# Antibody replacements against a bAvd-like domain-containing protein

The target is a bAvd-like domain-containing protein from Cyanophyceae.

Target sequence: MPIIERLPKIHKFSLGDRIINQLYDLLEGLIKAKYAKNKLPQLESLNTELDILRYQTRMLLDFNKISVERYEYAIKLLDEIGIELGGWIKKQREREK

Starting antibody Fv, numbered sequentially along each chain: VH: QVQLQESGPGLVKPSETLSLTCTVSGFPVNSNDLHWVRQAPGKGLEWLGVIFYDGYIYYNTPFTSRLTISVDTSKNQFSLKLSSVTAADTAVYYCARMNGAPFDHWGQGTLVTVSS VL: EIVLTQSPDFQSVTPKEKVTITCRASQSVDIYLHWYQQKPDQSPKLLIKHISTLDSGIPSRFSGSGSGTDFTLTINSLEAEDAATYYCQQTNLFPITFGQGTKLEIK

The predicted pose of the binder on its target:
């Protein structure tokens, strides 16, 4: 991806750590949604954020900025979050009918 | 019990397509990263490619134009197709699983001979 | 592409002796260096993962060490069943690569 190569070298170097931090931010967002009055908008925003993370993680692999094994770990974590989030969205949609 | 088993024709004619299937048991085929590796007689191991469990596929550079890896979740199988084969493609072909570590389980291997 | 070069290519050894096999990487592989054992007509078997961690069920006579680009597989007291070809592997960067192999025979 040409756009990543235009970033400052320090930002390119730290993209792996950024992905990990964003995974924890996603977890925090899920906890906050637990207490929200209007849960569906927050949950659907988190689902979009998850899809963005999947794309970003693939870019790191394609540019050799993440090891093959670290990529495996990241995609397993993203998939686990996606299963939980998808189930919650379905349940919340049924509840709001 | 985790098991992988390769199957397919043992003899393929030059210029045709080599087609192999790996049947997995003990885990869903779409829950781990699955690799193909080959070993020419008397030679070392050569990595061919991977399908990650999220569907992302990566091929070793020499094979990008000839190799296709695919998955069939209904049969719990993943497959390899290698087009335009020559005698240099004669090898034992292995499927292998990667699960948080290097290849922890391998199939028994299947010899494919490319000959007229 | 990261090239892994093993040494020696072949070694004939006496039972109960200590055996050392080396693997040198053309660039750093971080911790993503692994060892496999392959007996004739069998598939490879994972021995050691991430430089030094024994896989489940692997005898304690096997050990791994090293860092960066230089790695060692050690068999502290060779047994007859250890006659095999040994491969190092890296999973740091694509393409995944293996060393050329080291064949051990029993005298």
């Amino acid at each position: 991806m040409p756009i990543i190569e235009r970033l400052p070298k320090i930002h390119k170097f730290s993209l792996g750590d950024r992905i990990i931090n964003q995974l924890y931010d996603l977890l925090e967002g899920l906890i906050k949604a637990k207490y929200a009055k209007n849960k569906l908008p927050q949950l659907e925003s988190l689902n979009t954020e998850l899809d963005i993370l999947r794309y970003q993680t693939r870019m790191l692999l394609d540019f050799n900025k993440i090891s093959v094994e670290r990529y495996e770990y990241a995609i397993k974590l993203l998939d686990e979050i996606g299963i939980e989030l998808g189930g919650w969205i379905k349940k919340q949609r049924e509840r709001e009918k | 019990q985790v098991q992988l088993q390769e199957s397919g024709p043992g003899l393929v004619k030059p210029s045709e397509t080599l087609s192999l299937t790996c049947t997995v048991s003990g885990f869903p085929v779409n829950s781990n990263d699955l690799h193909w590796v080959r070993q020419a007689p008397g030679k070392g191991l050569e990595w061919l490619g991977v399908i990650f469990y999220d569907g992302y596929i990566y091929y070793n550079t020499p094979f990008t134009s000839r190799l296709t890896i695919s998955v069939d979740t209904s049969k719990n199988q993943f497959s390899l197709k290698l087009s335009s084969v020559t005698a240099a493609d004669t090898a034992v072909y292995y499927c292998a699983r990667m699960n948080g570590a290097p290849f922890d389980h391998w199939g028994q291997g299947t010899l494919v001979t490319v000959s007229s | 592409e990261i090239v892994l070069t093993q040494s020696p290519d072949f070694q004939s050894v006496t039972p109960k002796e200590k055996v050392t096999i080396t693997c040198r990487a053309s660039q750093s592989v971080d911790i993503y260096l692994h060892w496999y054992q392959q007996k004739p007509d069998q598939s490879p078997k994972l021995l050691i993962k991430h430089i030094s961690t024994l896989d489940s069920g692997i005898p304690s006579r096997f050990s791994g060490s090293g860092s960066g680009t230089d790695f060692t597989l050690t068999i502290n007291s060779l047994e007859a069943e250890d006659a095999a070809t040994y491969y190092c592997q890296q999973t740091n960067l694509f393409p995944i690569t293996f060393g050329q192999g080291t064949k051990l025979e029993i005298k």

All structures and outcomes described here are computed predictions, not measurements.

## Round 1: VH F52K and VL Y32H

Problem: What happens when VH F52K in CDR-H2 and VL Y32H in CDR-L1 enter the starting design together?

Solution: The pair is predicted to be strongly deleterious, and the starting design is kept. VH F52 lies against a hydrophobic patch formed by target L61, V68, Y71 and I75. VL Y32 hydrogen-bonds to target S67 and rests against S67 and E69. The variant cannot be placed reliably on the target, so its contacts are unknown. Burying a charged lysine in that patch is probably costly, but this round does not separate the two replacements.

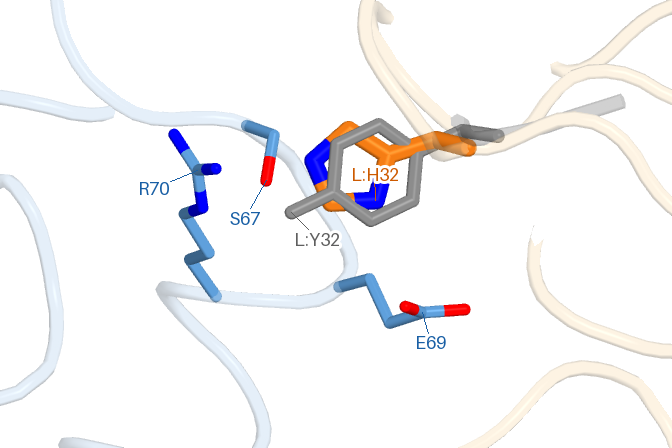
VL Y32H near target S67, E69 and R70, with the old side chain in gray, the new one in orange and target residues in blue. The close-ups each come from a single predicted structure, whose polar contacts are dashed; the text counts only contacts that most of the models share.

## Round 2: VL F94Y

Problem: VL F94Y adds a hydroxyl to a ring in CDR-L3. How does the design respond?

Solution: Predicted binding is reduced, so the starting design remains the best design so far. VL F94 touches target L61 and V68, both nonpolar. The tyrosine variant has no dependable binding geometry. One plausible reading is that the site has little room for a longer side chain with a polar tip.

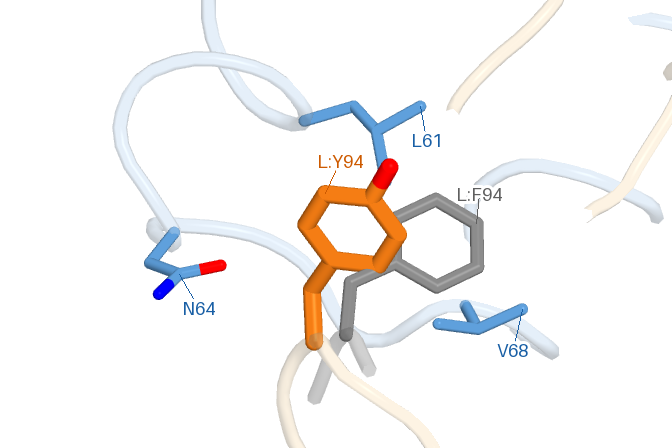
VL F94Y beside target L61, N64 and V68.

## Round 3: VL Y32H/N92W

Problem: What is the effect of VL Y32H/N92W, which alters both CDR-L1 and CDR-L3?

Solution: The predicted effect is negative, and neither replacement is kept. In the starting design, VL Y32 contacts target S67 and E69, while the backbone of VL N92 hydrogen-bonds to that of target V68. The variant's placement is too uncertain to show what survives. Histidine may cover less surface than tyrosine, or tryptophan may crowd the loop, but neither can be singled out.

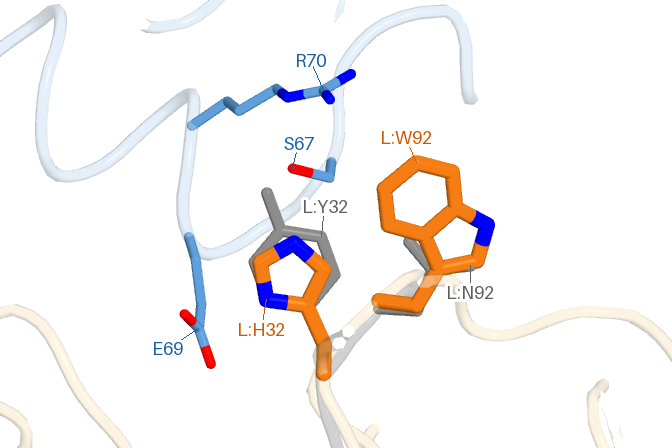
VL Y32H/N92W with target S67, E69 and R70.

## Round 4: VL F94L

Problem: VL F94L exchanges a CDR-L3 ring for a branched aliphatic side chain. What follows?

Solution: This replacement is expected to enhance affinity and is carried forward. VL L94 keeps the contacts that phenylalanine makes with target L61 and V68, and VH M98 now meets target V68 and E69. The smaller leucine may preserve the nonpolar fit while letting CDR-H3 settle closer. That would also fit the poorer result with the larger tyrosine.

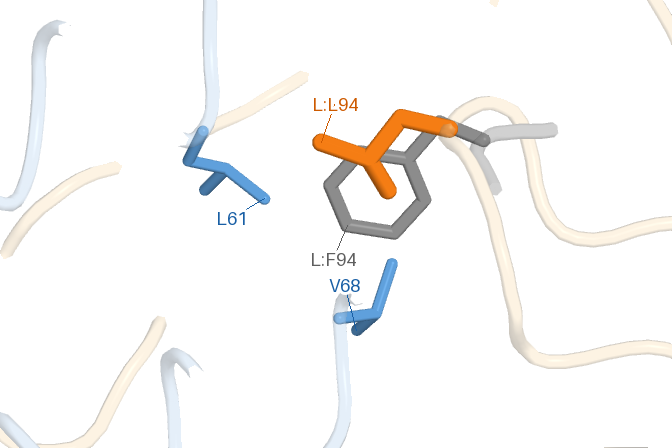
VL F94L beside target L61 and V68.

## Round 5: VH Y58R and VL L93Q

Problem: How do VH Y58R in CDR-H2 and VL L93Q in CDR-L3 affect the best design so far?

Solution: Predicted binding is improved, and both replacements are kept. VH Y58 has no lasting contact with the target, whereas arginine there forms a salt bridge with target D62. VL Q93 stays against target N64, as leucine does, and adds a hydrogen bond to it. Nearby, VL I96 gains contact with target V68, while VL N92 loses its backbone bond to that residue. Each replacement gives a polar target residue a partner, so either or both may account for the gain.

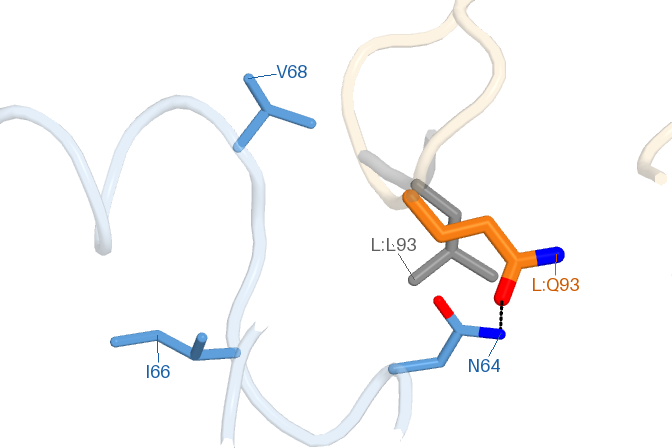
VL L93Q with target N64, I66 and V68.

## Round 6: VH N32Q/D33T and VL L94N

Problem: What comes of combining VH N32Q/D33T in CDR-H1 with VL L94N in CDR-L3?

Solution: The combination is predicted to be neutral and is not adopted. VH N32 only grazes target E72 and K76, and glutamine makes no consistent contact. VH T33 stays against target E72 without the negative charge of aspartate. VL N94 merely brushes target L61, N64 and V68, giving up leucine's closer fit. Elsewhere, VH F52 gains contact with target I75, and VH Y56 with target Y71. Relief of charge repulsion may offset the looser packing, or each change may simply matter little.

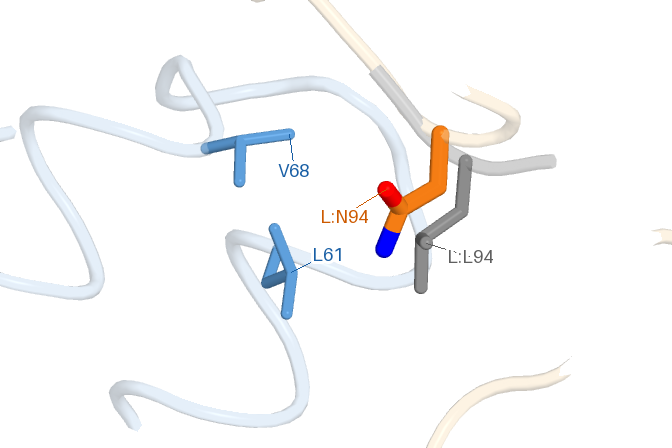
VL L94N beside target L61 and V68.

## Round 7: VH Y53S/P102G and VL D30K

Problem: VH Y53S/P102G changes CDR-H2 and CDR-H3, and VL D30K reverses a charge in CDR-L1. What is the result?

Solution: The set is predicted to be beneficial, and all three replacements join the best design so far. VH Y53 lies along target I75, K76 and D79 and hydrogen-bonds to D79. Serine instead bonds to target E72 through both its backbone and its hydroxyl. VH P102 scarcely reaches target E69, but glycine, which has the backbone NH that proline lacks, makes a backbone hydrogen bond to it. VL position 30 has no regular target contact before or after.

The surrounding bonds also shift. The backbones of VH S31 and D33 gain bonds to target K76 and E72, respectively. The bonds from VH N99 to target K76, VH G100 to target E72 and VL Y32 to target S67 disappear. Smaller residues may let the VH backbone approach the target's glutamates, although no single replacement is isolated.

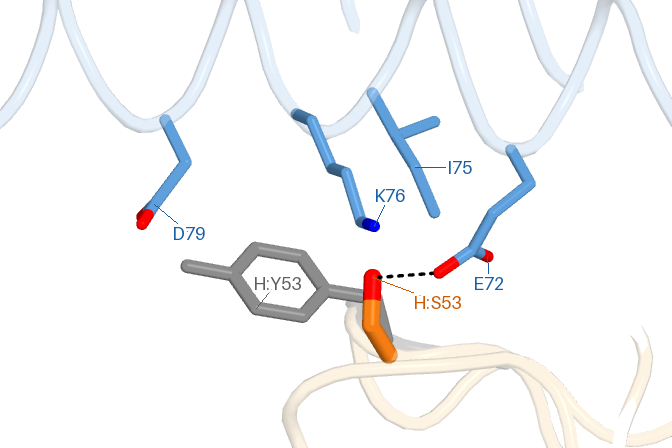
VH Y53S with target E72, I75, K76 and D79.

## Round 8: VL H50N

Problem: What does VL H50N, in CDR-L2, do on its own?

Solution: Predicted binding is essentially unchanged, and histidine stays. VL H50 hydrogen-bonds to target E69, whereas asparagine makes no persistent contact. VL T91 gains contact with target V68. The histidine bond appears dispensable, perhaps because target E69 has other partners.

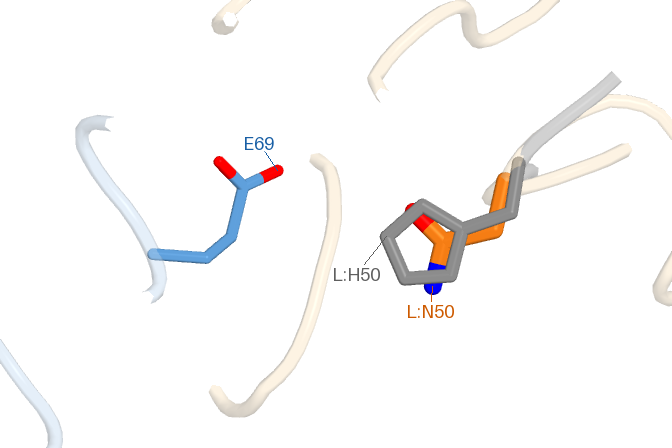
VL H50N near target E69.

## Round 9: VL N92L/I96R

Problem: How does the design fare with VL N92L/I96R, both in CDR-L3?

Solution: The pair is expected to reduce affinity sharply and is discarded. In the best design so far, VL N92 only skims target I66, S67 and V68, while VL I96 sits against V68. No trustworthy complex emerges for the variant. A long, charged arginine would suit that valine poorly, though the leucine may also contribute.

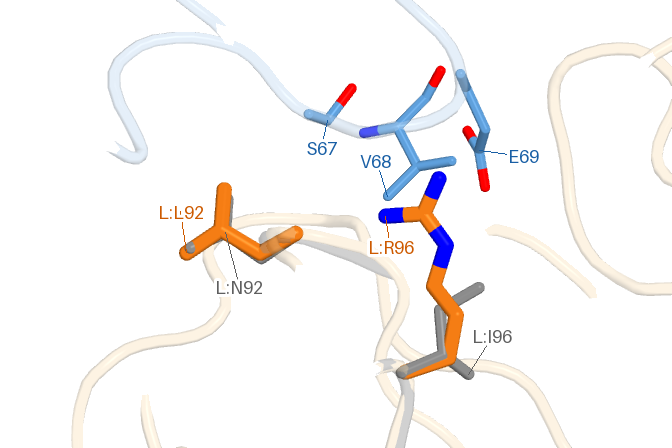
VL N92L/I96R superimposed on the earlier design's pose, with target S67, V68 and E69.

## Round 10: VH N32S and VL Y32K

Problem: What happens with VH N32S in CDR-H1 and VL Y32K in CDR-L1?

Solution: Predicted binding is reduced, and the best design so far stands. VH S32 is as marginal a contact as asparagine, just reaching target E72. VL K32 still touches target S67 and trades tyrosine's packing against target E69 for a salt bridge. However, the backbone bonds from VH D33 and S53 to target E72 are lost, as is that from VH G102 to target E69. The new salt bridge apparently does not make up for the disturbed network.

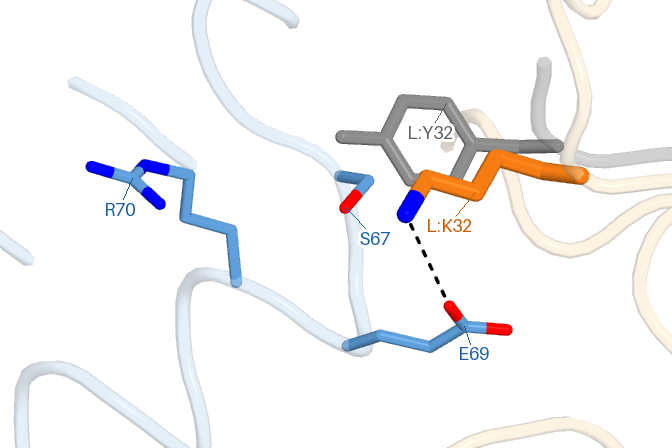
VL Y32K with target S67, E69 and R70.

## Round 11: VH F52A

Problem: VH F52A puts a methyl side chain at this CDR-H2 position. What is the effect?

Solution: The predicted effect is strongly negative, so phenylalanine is retained. Its ring covers target L61, V68 and Y71. The variant yields no reliable placement, but alanine is presumably too short to span this patch. Because the replacement is made alone, the loss can be assigned to VH position 52.

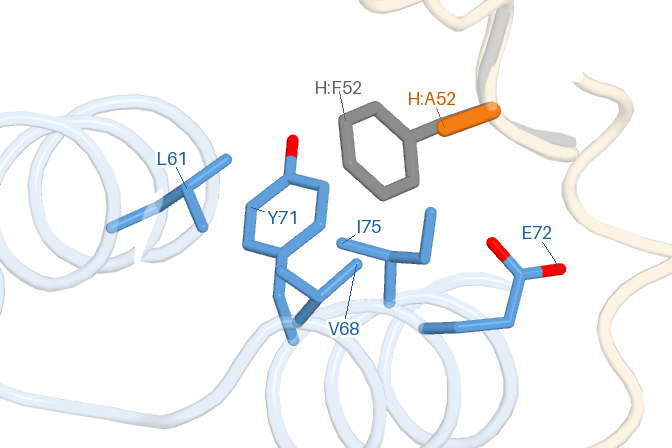
VH F52A overlaid on the earlier design's pose, with target L61, V68, Y71, E72 and I75.

## Round 12: VH F52M

Problem: How does VH F52M, which supplies a long nonpolar side chain, compare with the best design so far?

Solution: It is predicted to be strongly deleterious and is dropped. The modelled complex is too uncertain to say whether methionine reaches the ring's partners, target L61, V68 and Y71. Together with the alanine and lysine variants, this suggests that the patch needs the broad, rigid shape of a ring as well as hydrophobicity.

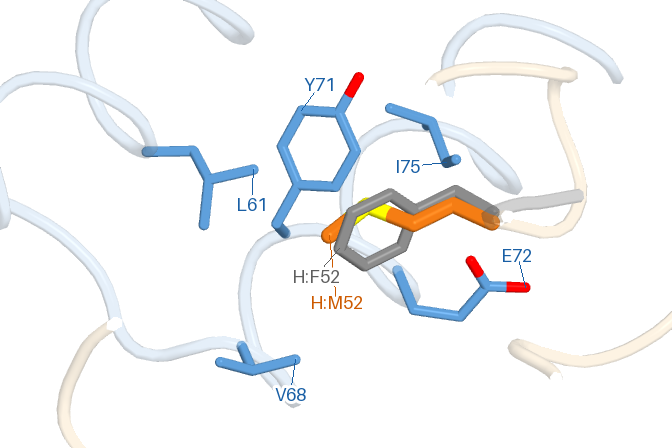
VH F52M overlaid on the earlier design's pose, with target L61, V68, Y71, E72 and I75.

## Round 13: VL I96F

Problem: VL I96F swaps one nonpolar CDR-L3 residue for another. What follows?

Solution: Predicted binding is greatly reduced, and isoleucine stays. Both side chains touch target V68, but the hydrogen bonds elsewhere change. VH S31 loses its backbone bond to target K76, and VH D33 and S53 lose theirs to target E72. The bonds that disappear in round 7, from VH N99, VH G100 and VL Y32, return. The larger ring may push the antibody into a less favorable seating.

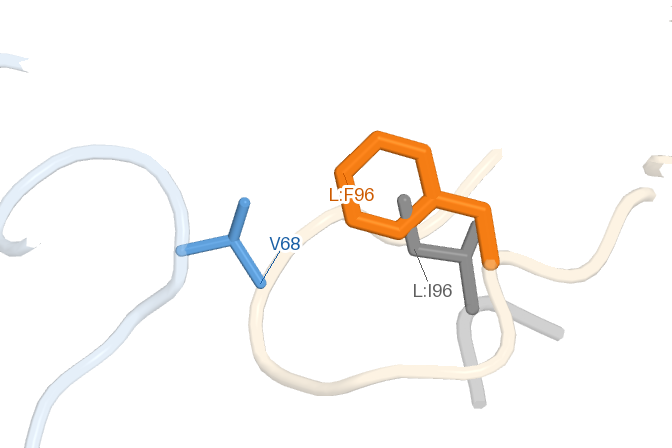
VL I96F beside target V68.

## Round 14: VH D33A/Y56I

Problem: What is the outcome of VH D33A/Y56I, in CDR-H1 and CDR-H2?

Solution: The predicted effect is positive, and both replacements are carried forward. VH A33 keeps the backbone bond and packing with target E72 while removing a negative charge beside it. VH I56 touches only target R58, whereas tyrosine also reaches target L61, D62 and Y71 and hydrogen-bonds to D62. VH M98 gains contact with target E72, and VL Y32 with target R70.

There are apparent costs too: VH D54 loses its salt bridge to target R58, and VH R58 comes close to that same positive residue. Relief of repulsion at target E72 may outweigh these, but the two replacements are not tested separately.

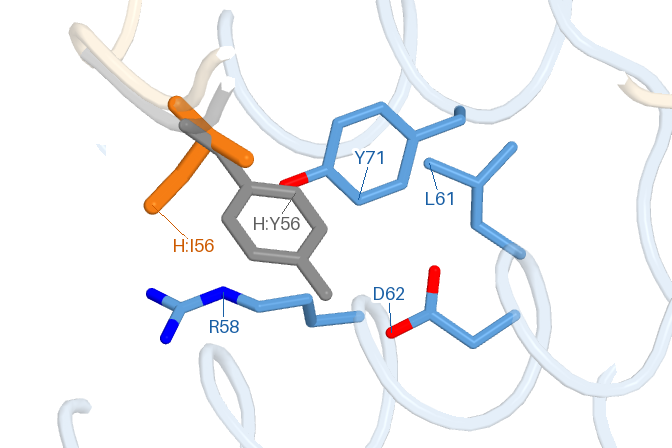
VH Y56I with target R58, L61, D62 and Y71.

## Round 15: VH S31D and VL L94I

Problem: What do VH S31D in CDR-H1 and VL L94I in CDR-L3 do together?

Solution: The pair is predicted to be neutral and is not kept. VH D31 retains serine's bond to target K76, which runs through the backbone and so may depend little on the side chain. VL I94 keeps leucine's contact with target L61 but loses that with V68.

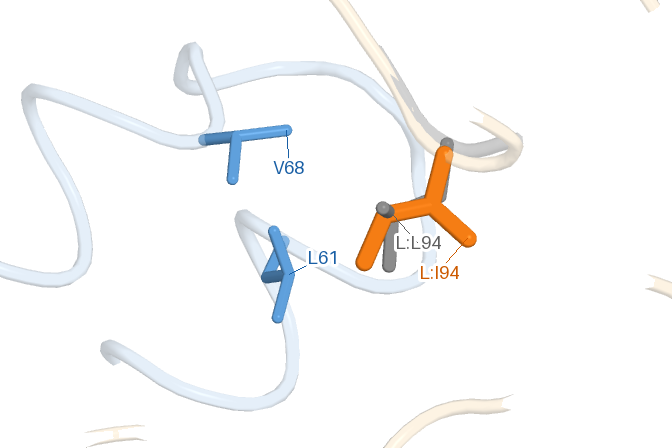
VL L94I beside target L61 and V68.

## What this target wants from a binder

The best design overall comes from round 14 and carries VH D33A/Y53S/Y56I/Y58R/P102G and VL D30K/L93Q/F94L. Its modelled interface is confident, and its predicted binding is greatly improved over the start.

Final design: VH: QVQLQESGPGLVKPSETLSLTCTVSGFPVNSNALHWVRQAPGKGLEWLGVIFSDGIIRYNTPFTSRLTISVDTSKNQFSLKLSSVTAADTAVYYCARMNGAGFDHWGQGTLVTVSS VL: EIVLTQSPDFQSVTPKEKVTITCRASQSVKIYLHWYQQKPDQSPKLLIKHISTLDSGIPSRFSGSGSGTDFTLTINSLEAEDAATYYCQQTNQLPITFGQGTKLEIK

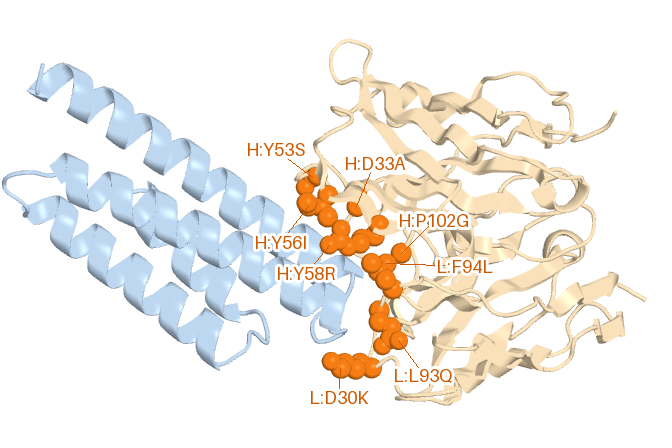
The final complex, with the target in pale blue, the binder in pale orange and side chains that differ from the start as orange spheres.

The predictions favor a closely fitted nonpolar cover over target L61, V68 and Y71. That means phenylalanine at VH 52, isoleucine at VL 96 and a medium-sized residue such as leucine at VL 94, where isoleucine and asparagine are also tolerated alongside other replacements.

Around target E69 and E72, they favor hydrogen bonds, many from the backbone of small, uncharged residues such as VH A33, S53 and G102. VL H34, H50 and T91 also bond to target E69, though VL H50 appears replaceable. At the edge, arginine at VH 58 pairs with target D62, and glutamine at VL 93 lies against target N64. The replacements behind these polar contacts arrive in groups, so their individual worth is less certain.

The predictions argue against removing the ring at VH 52, placing aromatic residues at VL 94, or adding bulk or charge at VL 96. More tentatively, they favor keeping VL Y32 and avoiding an acidic side chain beside target E72.